# Shaping a nanobody against a DUF1330 protein

The surface this nanobody covers on its target, a DUF1330 domain-containing protein, spans several β-strands, the helices beside them and a loop. It combines aliphatic and aromatic side chains with glutamines and acidic residues.

Target sequence: MTQTNAIILSFDADKAEEFERLFEKEVLPLWRRFKAEGKFVSASLTPVQDGNQGKRGVRDYILHVEVPSMSEHEAFDTNPDFTRFLPKAQEMQVAEPLVFLGQTLFQV

Starting nanobody (VHH): QWQLVESGGGLVQAGGSLRLSCTASGFAIMFYIMGWYRQTAGNEREWVALITIDDTTKYADSVKGRFTISRDNAKNTVYLQMNSLKPEDTAVYYCTAVRKPPFARKDEEYWGQGTPVTVSS

Predicted structure:
């Protein structure tokens, strides 16, 4: 049974493209490695383009990671490439993340 | 509302045993580092034990070999088995749950209300 980590991230809209480029450069290769090693089932980052929770000047993102267990996710969170990335991203964040964790009930 | 509720405290003779339980509601302990702290009158809380998400356990030197932390994720409950109790173990025992989500600046941290343990000679 896999587990979902779903996070809503909120960034300064003026810095959204900078965050996306930083993520692509520094996080996406690590995501690919963790997927290839079987430590992630899947991972995605999606900018929110429509919804009923938006705020002026803020770009929200849906970050979704599916893992065999949260131990694998913890290994990612402590990886030096991610811990080096994280403070840079936090400079552009405008709110604390909204975090949703669960055991995946159904998946196709 | 998210809560941790401790139980199992009481009065016990020195050399005896006691098992504390801490049950969470509103969140799943499987996603948290669970722990126990204790506090004697007039002192700050002191760390006793923790159990990580992958079930690695760690203990304060004063309780090693006598106390065992464990958890049952299906019951959403963490335990502290206390053996060979000493009068110095007399304290209020608090259960904790802690994690730091990525991108968060603050830890998520929950504390129980405490359960008193008295060890008499």
């Amino acid at each position: 049974m896999t587990q979902t980590n779903a996070i809503i991230l909120s960034f300064d809209a003026d810095k959204a493209e900078e965050f996306e480029r930083l993520f692509e450069k520094e996080v996406l290769p690590l995501w690919r490695r963790f997927k290839a090693e079987g430590k992630f089932v899947s991972a995605s980052l999606t900018p929110v383009q429509d919804g009923n929770q938006g705020k002026r000047g803020v770009r929200d993102y849906i970050l979704h990671v599916e893992v065999p267990s949260m131990s694998e996710h913890e290994a990612f969170d402590t990886n030096p490439d991610f811990t080096r990335f994280l403070p840079k991203a936090q400079e552009m964040q405008v709110a604390e993340p909204l975090v949703f964790l669960g055991q995946t009930l159904f998946q196709v | 509302q998210w809560q941790l509720v401790e139980s199992g405290g009481g009065l016990v003779q020195a050399g005896g045993s006691l098992r504390l339980s801490c049950t969470a509601s509103g969140f799943a302990i499987m996603f948290y580092i669970m722990g126990w702290y204790r506090q004697t009158a007039g002192n700050e809380r002191e760390w006793v034990a923790l159990i990580t998400i992958d079930d690695t356990t760690k203990y304060a030197d004063s309780v090693k070999g006598r106390f065992t932390i464990s958890r049952d994720n299906a019951k959403n409950t963490v335990y502290l088995q206390m053996n060979s109790l000493k009068p110095e173990d007399t304290a209020v025992y608090y259960c904790t749950a802690v994690r730091k989500p990525p991108f968060a600046r603050k830890d998520e941290e929950y504390w129980g209300q405490g359960t008193p343990v008295t060890v008499s000679s």

Residues are numbered sequentially along each chain, without an antibody numbering scheme. All structures and binding effects here are computed estimates that experiments would have to confirm.

All three binding loops touch the target at the start. In CDR1, Met30 rests against target Gln103, and Phe31 against target Met70, Leu101 and Gly102. In CDR2, Ile53 also meets Met70. CDR3 contributes residues 99 to 105, with Phe103 nestled among target residues that include Leu9, Leu63, Phe82, Phe85 and Leu86. Each candidate is made from the current lead, the best design so far, and compared with it.

## CDR3 across the strands, helices and loop

With R99Y, predicted binding stays about where it was. Binder Arg99 lies against Leu101 on a target strand, and tyrosine keeps that contact while also reaching target Val99. An aromatic ring is a reasonable partner for these aliphatic side chains, but the wider contact brings no clear benefit, and the starting design remains the current lead.

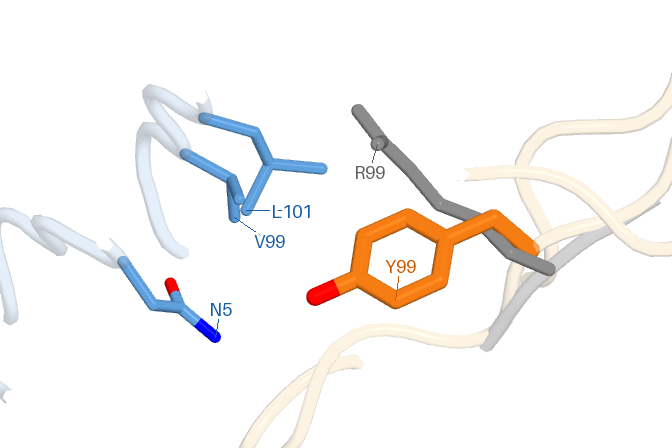
R99Y near target Asn5, Val99 and Leu101, with the old side chain in gray, the new one in orange and target residues in blue. Each close-up shows one of several predicted models, with close polar atoms joined by dashes; a bond that most other predictions lack is treated as absent in the text.

R105Y makes modelled binding little different. Binder Arg105 hydrogen-bonds to the backbone of target Gln90 and, through its own backbone, to target Glu96. Tyrosine preserves these bonds, adds another to the backbone of target Gln93, and leans on Gln90 and Glu96. Binder Phe103 meanwhile loses touch with target Phe11, so gains and losses may cancel. Arginine stays.

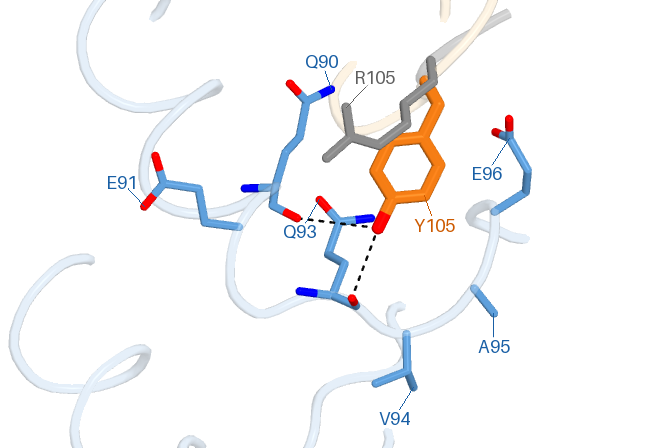
R105Y beside target Gln90, Gln93, Glu96 and their neighbors.

After A104Y, the interface is predicted to be far less stable. Binder Ala104 sits against Pro97 in the target loop, with its backbone hydrogen-bonded to target Gln90. The mutant cannot be placed reliably, so its contacts are unknown. One reading is that a space suited to a methyl group cannot take a phenol ring. Alanine is kept.

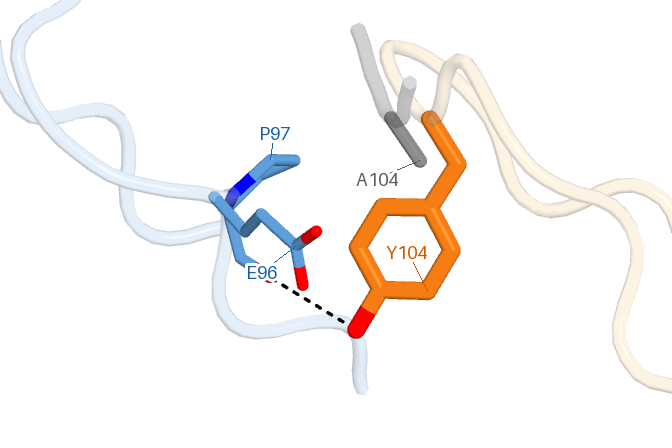
A104Y with target Glu96 and Pro97.

Candidate P102Q comes out roughly level in predicted affinity. Binder Pro102 touches target Ile7, Asp77 and Phe82. Glutamine still meets Ile7 and Phe82, reaches target His73 and hydrogen-bonds to Asp77. These contacts may offset losses next door, where binder Phe103 gives up target Phe11 and its backbone bond to target Gln93. The mutation is not carried forward.

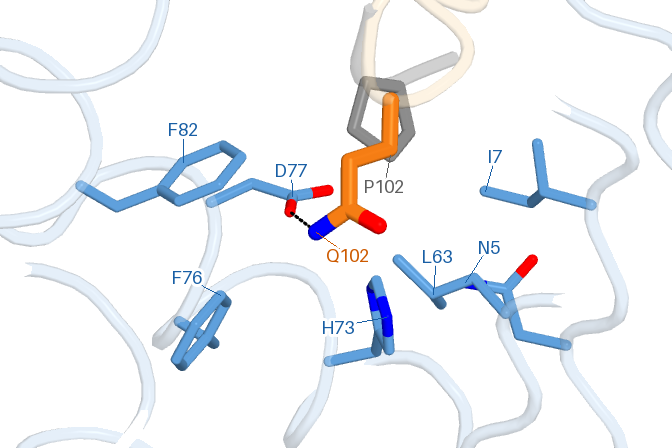
P102Q among target residues including Ile7, His73, Asp77 and Phe82.

With R105E, computed binding holds about steady. The binder's backbone bond to target Glu96 survives, but the bond to target Gln90 goes, as does the contact of binder Phe103 with target Phe11. The new carboxylate also sits near the like charge of Glu96. This tolerance suggests that a positive charge is not essential here. The current lead is unchanged.

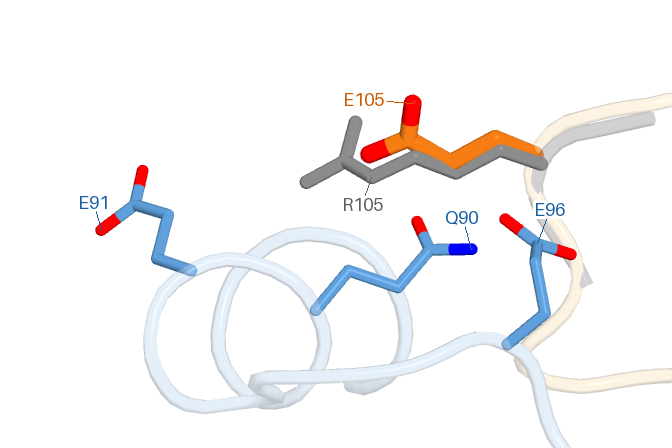
R105E beside target Gln90, Glu91 and Glu96.

## CDR1 and CDR2 around target Met70

F31L makes predicted binding weaker. The ring of binder Phe31 bridges Met70 on a target helix and Leu101 and Gly102 on a strand. No dependable arrangement emerges for the leucine mutant, so the lost contacts cannot be identified. Leucine is also hydrophobic, which suggests that the ring's size or flat shape matters. Phe31 is retained.

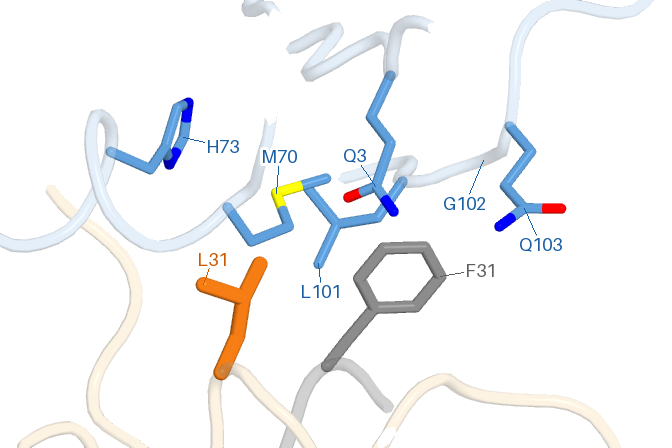
F31L with target Met70, Leu101, Gly102 and nearby residues.

After I53F, the modelled interface is plausibly more stable. Binder Ile53 touches only target Met70, whereas phenylalanine extends to Glu74, about one helical turn along. Although glutamate ends in a charge, its methylene groups offer a surface for a ring to lie on, and covering more of the helix probably explains the gain. This candidate becomes the current lead.

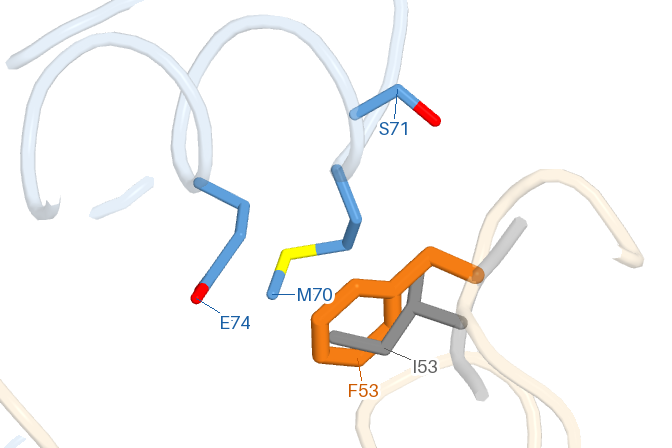
I53F against target Met70, Ser71 and Glu74.

## Either side of the CDR3 tip

Candidate R105L shows a loss of predicted affinity and is set aside. Leucine rests against target Gln90 and Glu96 and keeps the backbone bond to Glu96, but its side chain cannot hydrogen-bond to Gln90. Glutamate gave up that bond without clear cost, so the cause may lie in the wider shifts. Binder Lys106 gains a backbone bond to Glu96, but binder Phe103 and Ala104 leave target Pro97, and binder Arg99 leaves target Leu101.

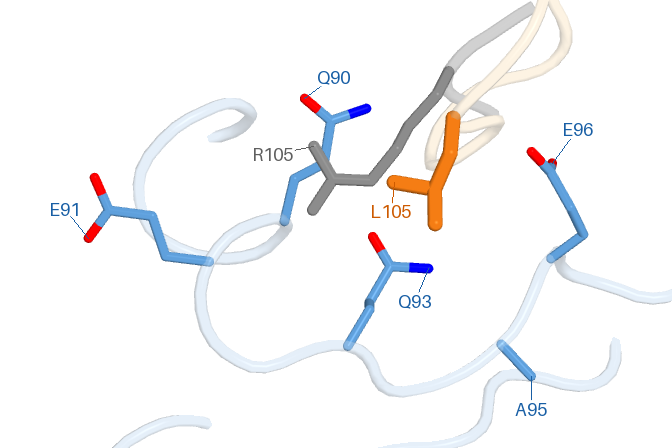
R105L near target Gln90, Gln93 and Glu96.

With P101E, predicted binding goes up. Proline and glutamate both contact target Val99, so the direct contact does not explain it. Elsewhere, binder Lys100 reaches target Thr78, binder Pro102 exchanges target Ile7 for Leu86, and binder Arg105 settles against target Glu96 while losing its bond to Gln90. Removing proline's backbone constraint may let CDR3 seat itself better. Glu101 joins Phe53 in the current lead.

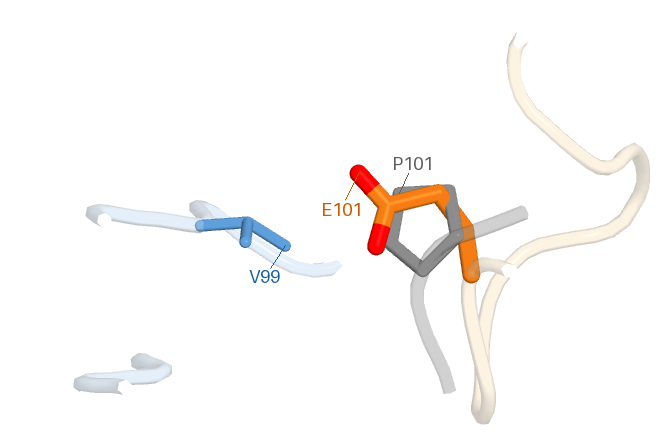
P101E next to target Val99.

K100N leaves expected binding much the same. Binder Lys100 lies against target Thr78, while the shorter, neutral asparagine hydrogen-bonds to target Glu74 instead. A new hydrogen bond has to compete with water, so this may be an even trade. Lysine stays.

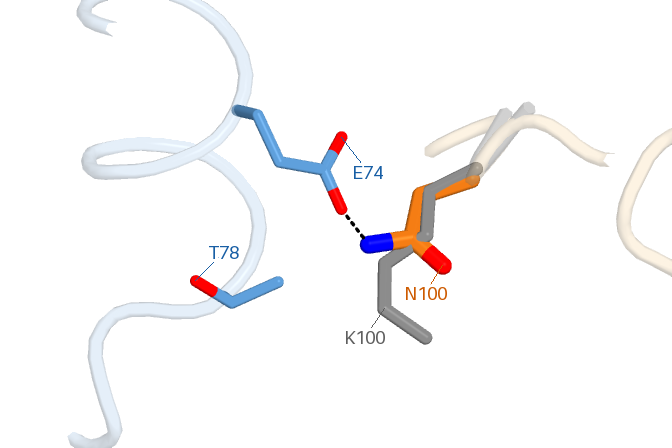
K100N with target Glu74 and Thr78.

## The Met70 to Glu74 helix and the neighboring strand

When F31L is made in the lead carrying Phe53 and Glu101, the interface is predicted to be far less stable. Leucine still touches target Met70 and Leu101 but misses Gly102. Binder Lys100 also loses target Thr78, though binder Arg105 regains its bond to target Gln90. Glycine leaves the backbone accessible, and a flat ring probably covers it better than a branched side chain can. The mutation is dropped.

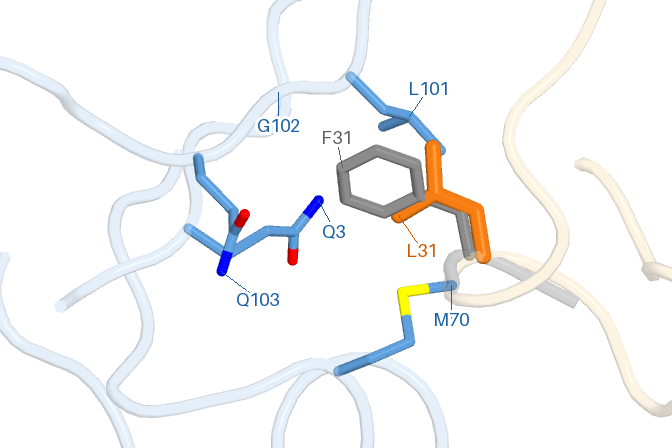
F31L amid target Gln3, Met70, Leu101, Gly102 and Gln103.

Candidate D54G brings a gain in predicted affinity. Binder Asp54 only grazes target Ser71, whereas the glycine backbone hydrogen-bonds to Ser71 and Glu74. Binder Thr52 now touches and hydrogen-bonds to Glu74 too, and binder Met30 reaches target Gln3. In exchange, binder Arg99, Lys100 and Arg105 lose their packing against target Leu101, Thr78 and Glu96, respectively.

Removing the side chain plausibly lets CDR2 approach the helix, and it also takes a negative charge away from the vicinity of Glu74. The current lead now carries I53F + D54G + P101E.

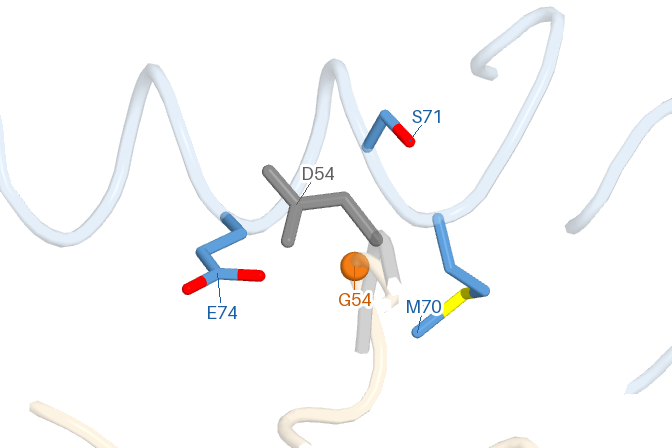
D54G near target Met70, Ser71 and Glu74, with the old binder laid onto the new pose.

With F31T, computed binding drops sharply. Of the ring's target partners, threonine keeps only Leu101, and binder Met30 comes away from target Gln3 and Gln103. In CDR3, Phe103 picks up target Ala89, and a backbone bond to target Gln90 passes from Pro102 to Ala104. A small, polar side chain appears unable to bridge helix and strand, so Phe31 stays.

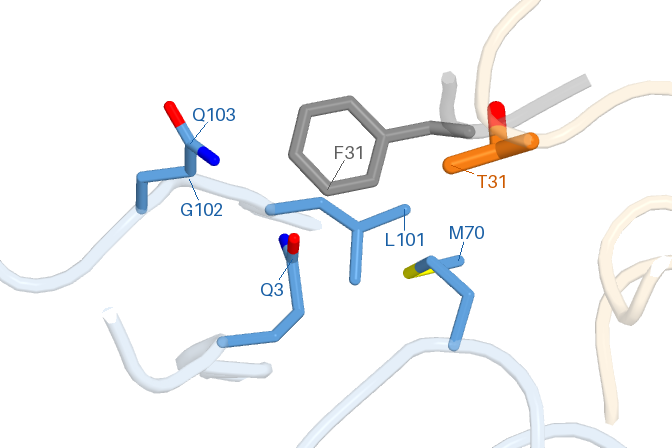
F31T with target Gln3, Met70, Leu101, Gly102 and Gln103.

## The flank and tip of CDR3

K106E makes no appreciable difference to predicted binding. Binder Lys106 merely brushes target Glu96, and glutamate does the same. Reversing a charge near an acidic residue can be costly, but with so little contact, water probably screens the effect. The current lead keeps lysine.

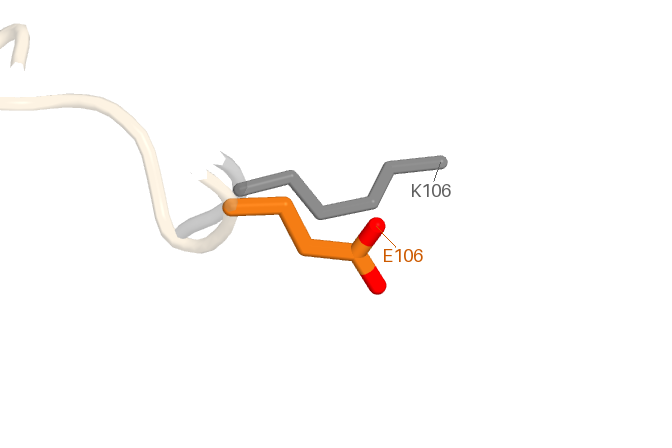
K106E on the binder, with no target residue close enough to be drawn.

After P102A, the modelled interface is plausibly less stable. In the current lead, Pro102 contacts target Asp77, Phe82 and Leu86, and its backbone bonds to target Gln90. Alanine retains only Phe82 and Leu86. Binder Met30 also loses target Gln3 and binder Gly54 its bond to target Ser71, while binder Arg99 regains target Leu101. Glutamine was tolerated earlier and still met Asp77, so reach may matter more here than rigidity. Proline is kept.

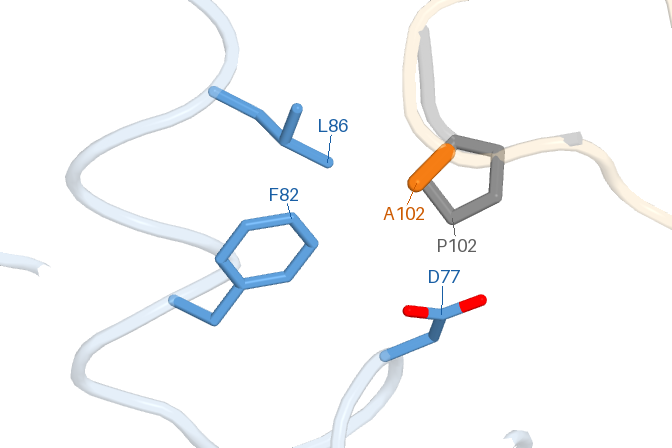
P102A against target Asp77, Phe82 and Leu86.

## From target Ser71 across to Leu101

Candidate G54A loses predicted affinity. The backbone bonds from binder Gly54 to target Ser71 and Glu74 disappear, leaving alanine in faint contact with Ser71. Binder Thr52 parts from Glu74 and binder Met30 from target Gln3, although binder Arg99 returns to target Leu101. Since neutral alanine, like aspartate, fares worse than glycine, the likely requirement is room or backbone freedom more than the absence of charge. Glycine stays.

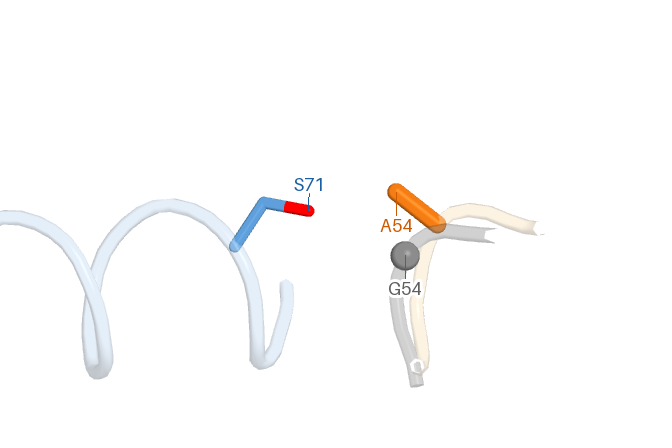
G54A beside target Ser71, with the old binder superimposed on the new pose.

With R99P, expected binding goes down. Arg99 of the current lead hardly reaches target Leu101, and proline makes no lasting contact with the target, so the contacts explain little. Tyrosine was tolerated here, which suggests that proline's restricted backbone or missing amide hydrogen disturbs the shape of CDR3. The mutation is not adopted.

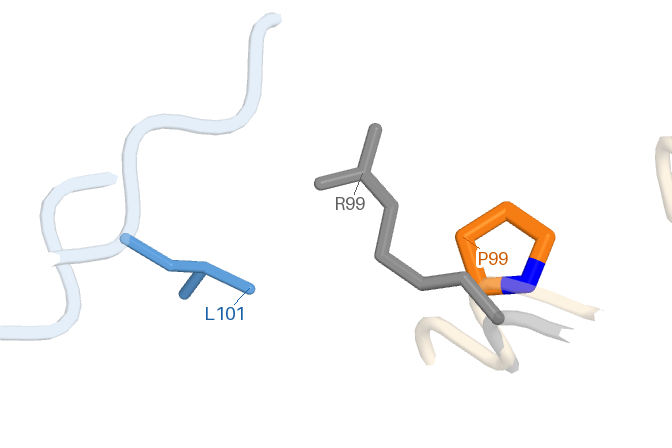
R99P near target Leu101.

F31L, made in the lead that includes Gly54, makes predicted binding far weaker. Leucine again holds target Met70 and Leu101 without Gly102. As with threonine, binder Met30 loses target Gln3 and Gln103, binder Phe103 gains target Ala89, and the bond to target Gln90 moves from binder Pro102 to Ala104. The added CDR2 contacts apparently cannot make up for the ring, and Phe31 is retained.

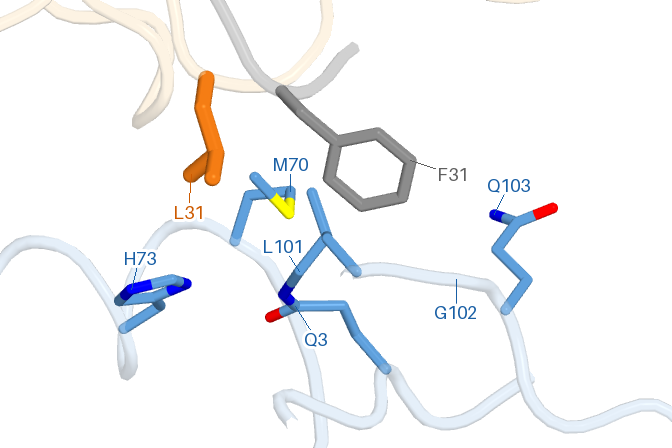
F31L among target residues including Met70, His73, Leu101 and Gly102.

## What this target wants from a binder

The best design in the series is I53F + D54G + P101E. It is predicted to bind far better than the start, and its interface is modelled with confidence.

Final sequence: QWQLVESGGGLVQAGGSLRLSCTASGFAIMFYIMGWYRQTAGNEREWVALITFGDTTKYADSVKGRFTISRDNAKNTVYLQMNSLKPEDTAVYYCTAVRKEPFARKDEEYWGQGTPVTVSS

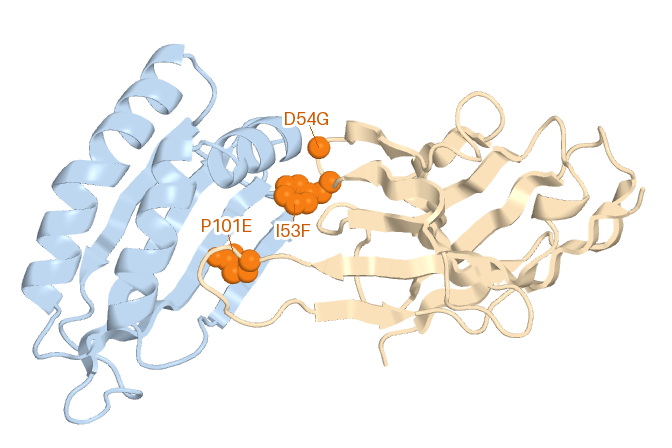
The whole final complex, with the target in pale blue, the binder in pale orange and the side chains that differ from the start as orange spheres.

The predictions favor aromatic rings around target Met70: binder Phe31 bridging to Leu101 and Gly102 on the strand, and binder Phe53 lying along Met70, His73 and Glu74 on the helix. They also favor glycine at binder position 54, where the backbone bonds to target Ser71 and Glu74, supported by binder Thr52.

In CDR3, the favored design has glutamate in place of proline at 101, a residue at 102 that reaches target Asp77 as well as Phe82, and a small alanine at 104 against target Pro97. Binder Phe103 occupies the target's hydrophobic cluster, though no candidate tests its replacement. Binder positions 99, 100, 105 and 106 each accept a change of charge with little predicted effect.

The predictions argue against leucine or threonine at binder position 31 and bulky tyrosine at 104 above all. They also disfavor even a small side chain at 54, proline at 99, alanine at 102 and leucine at 105.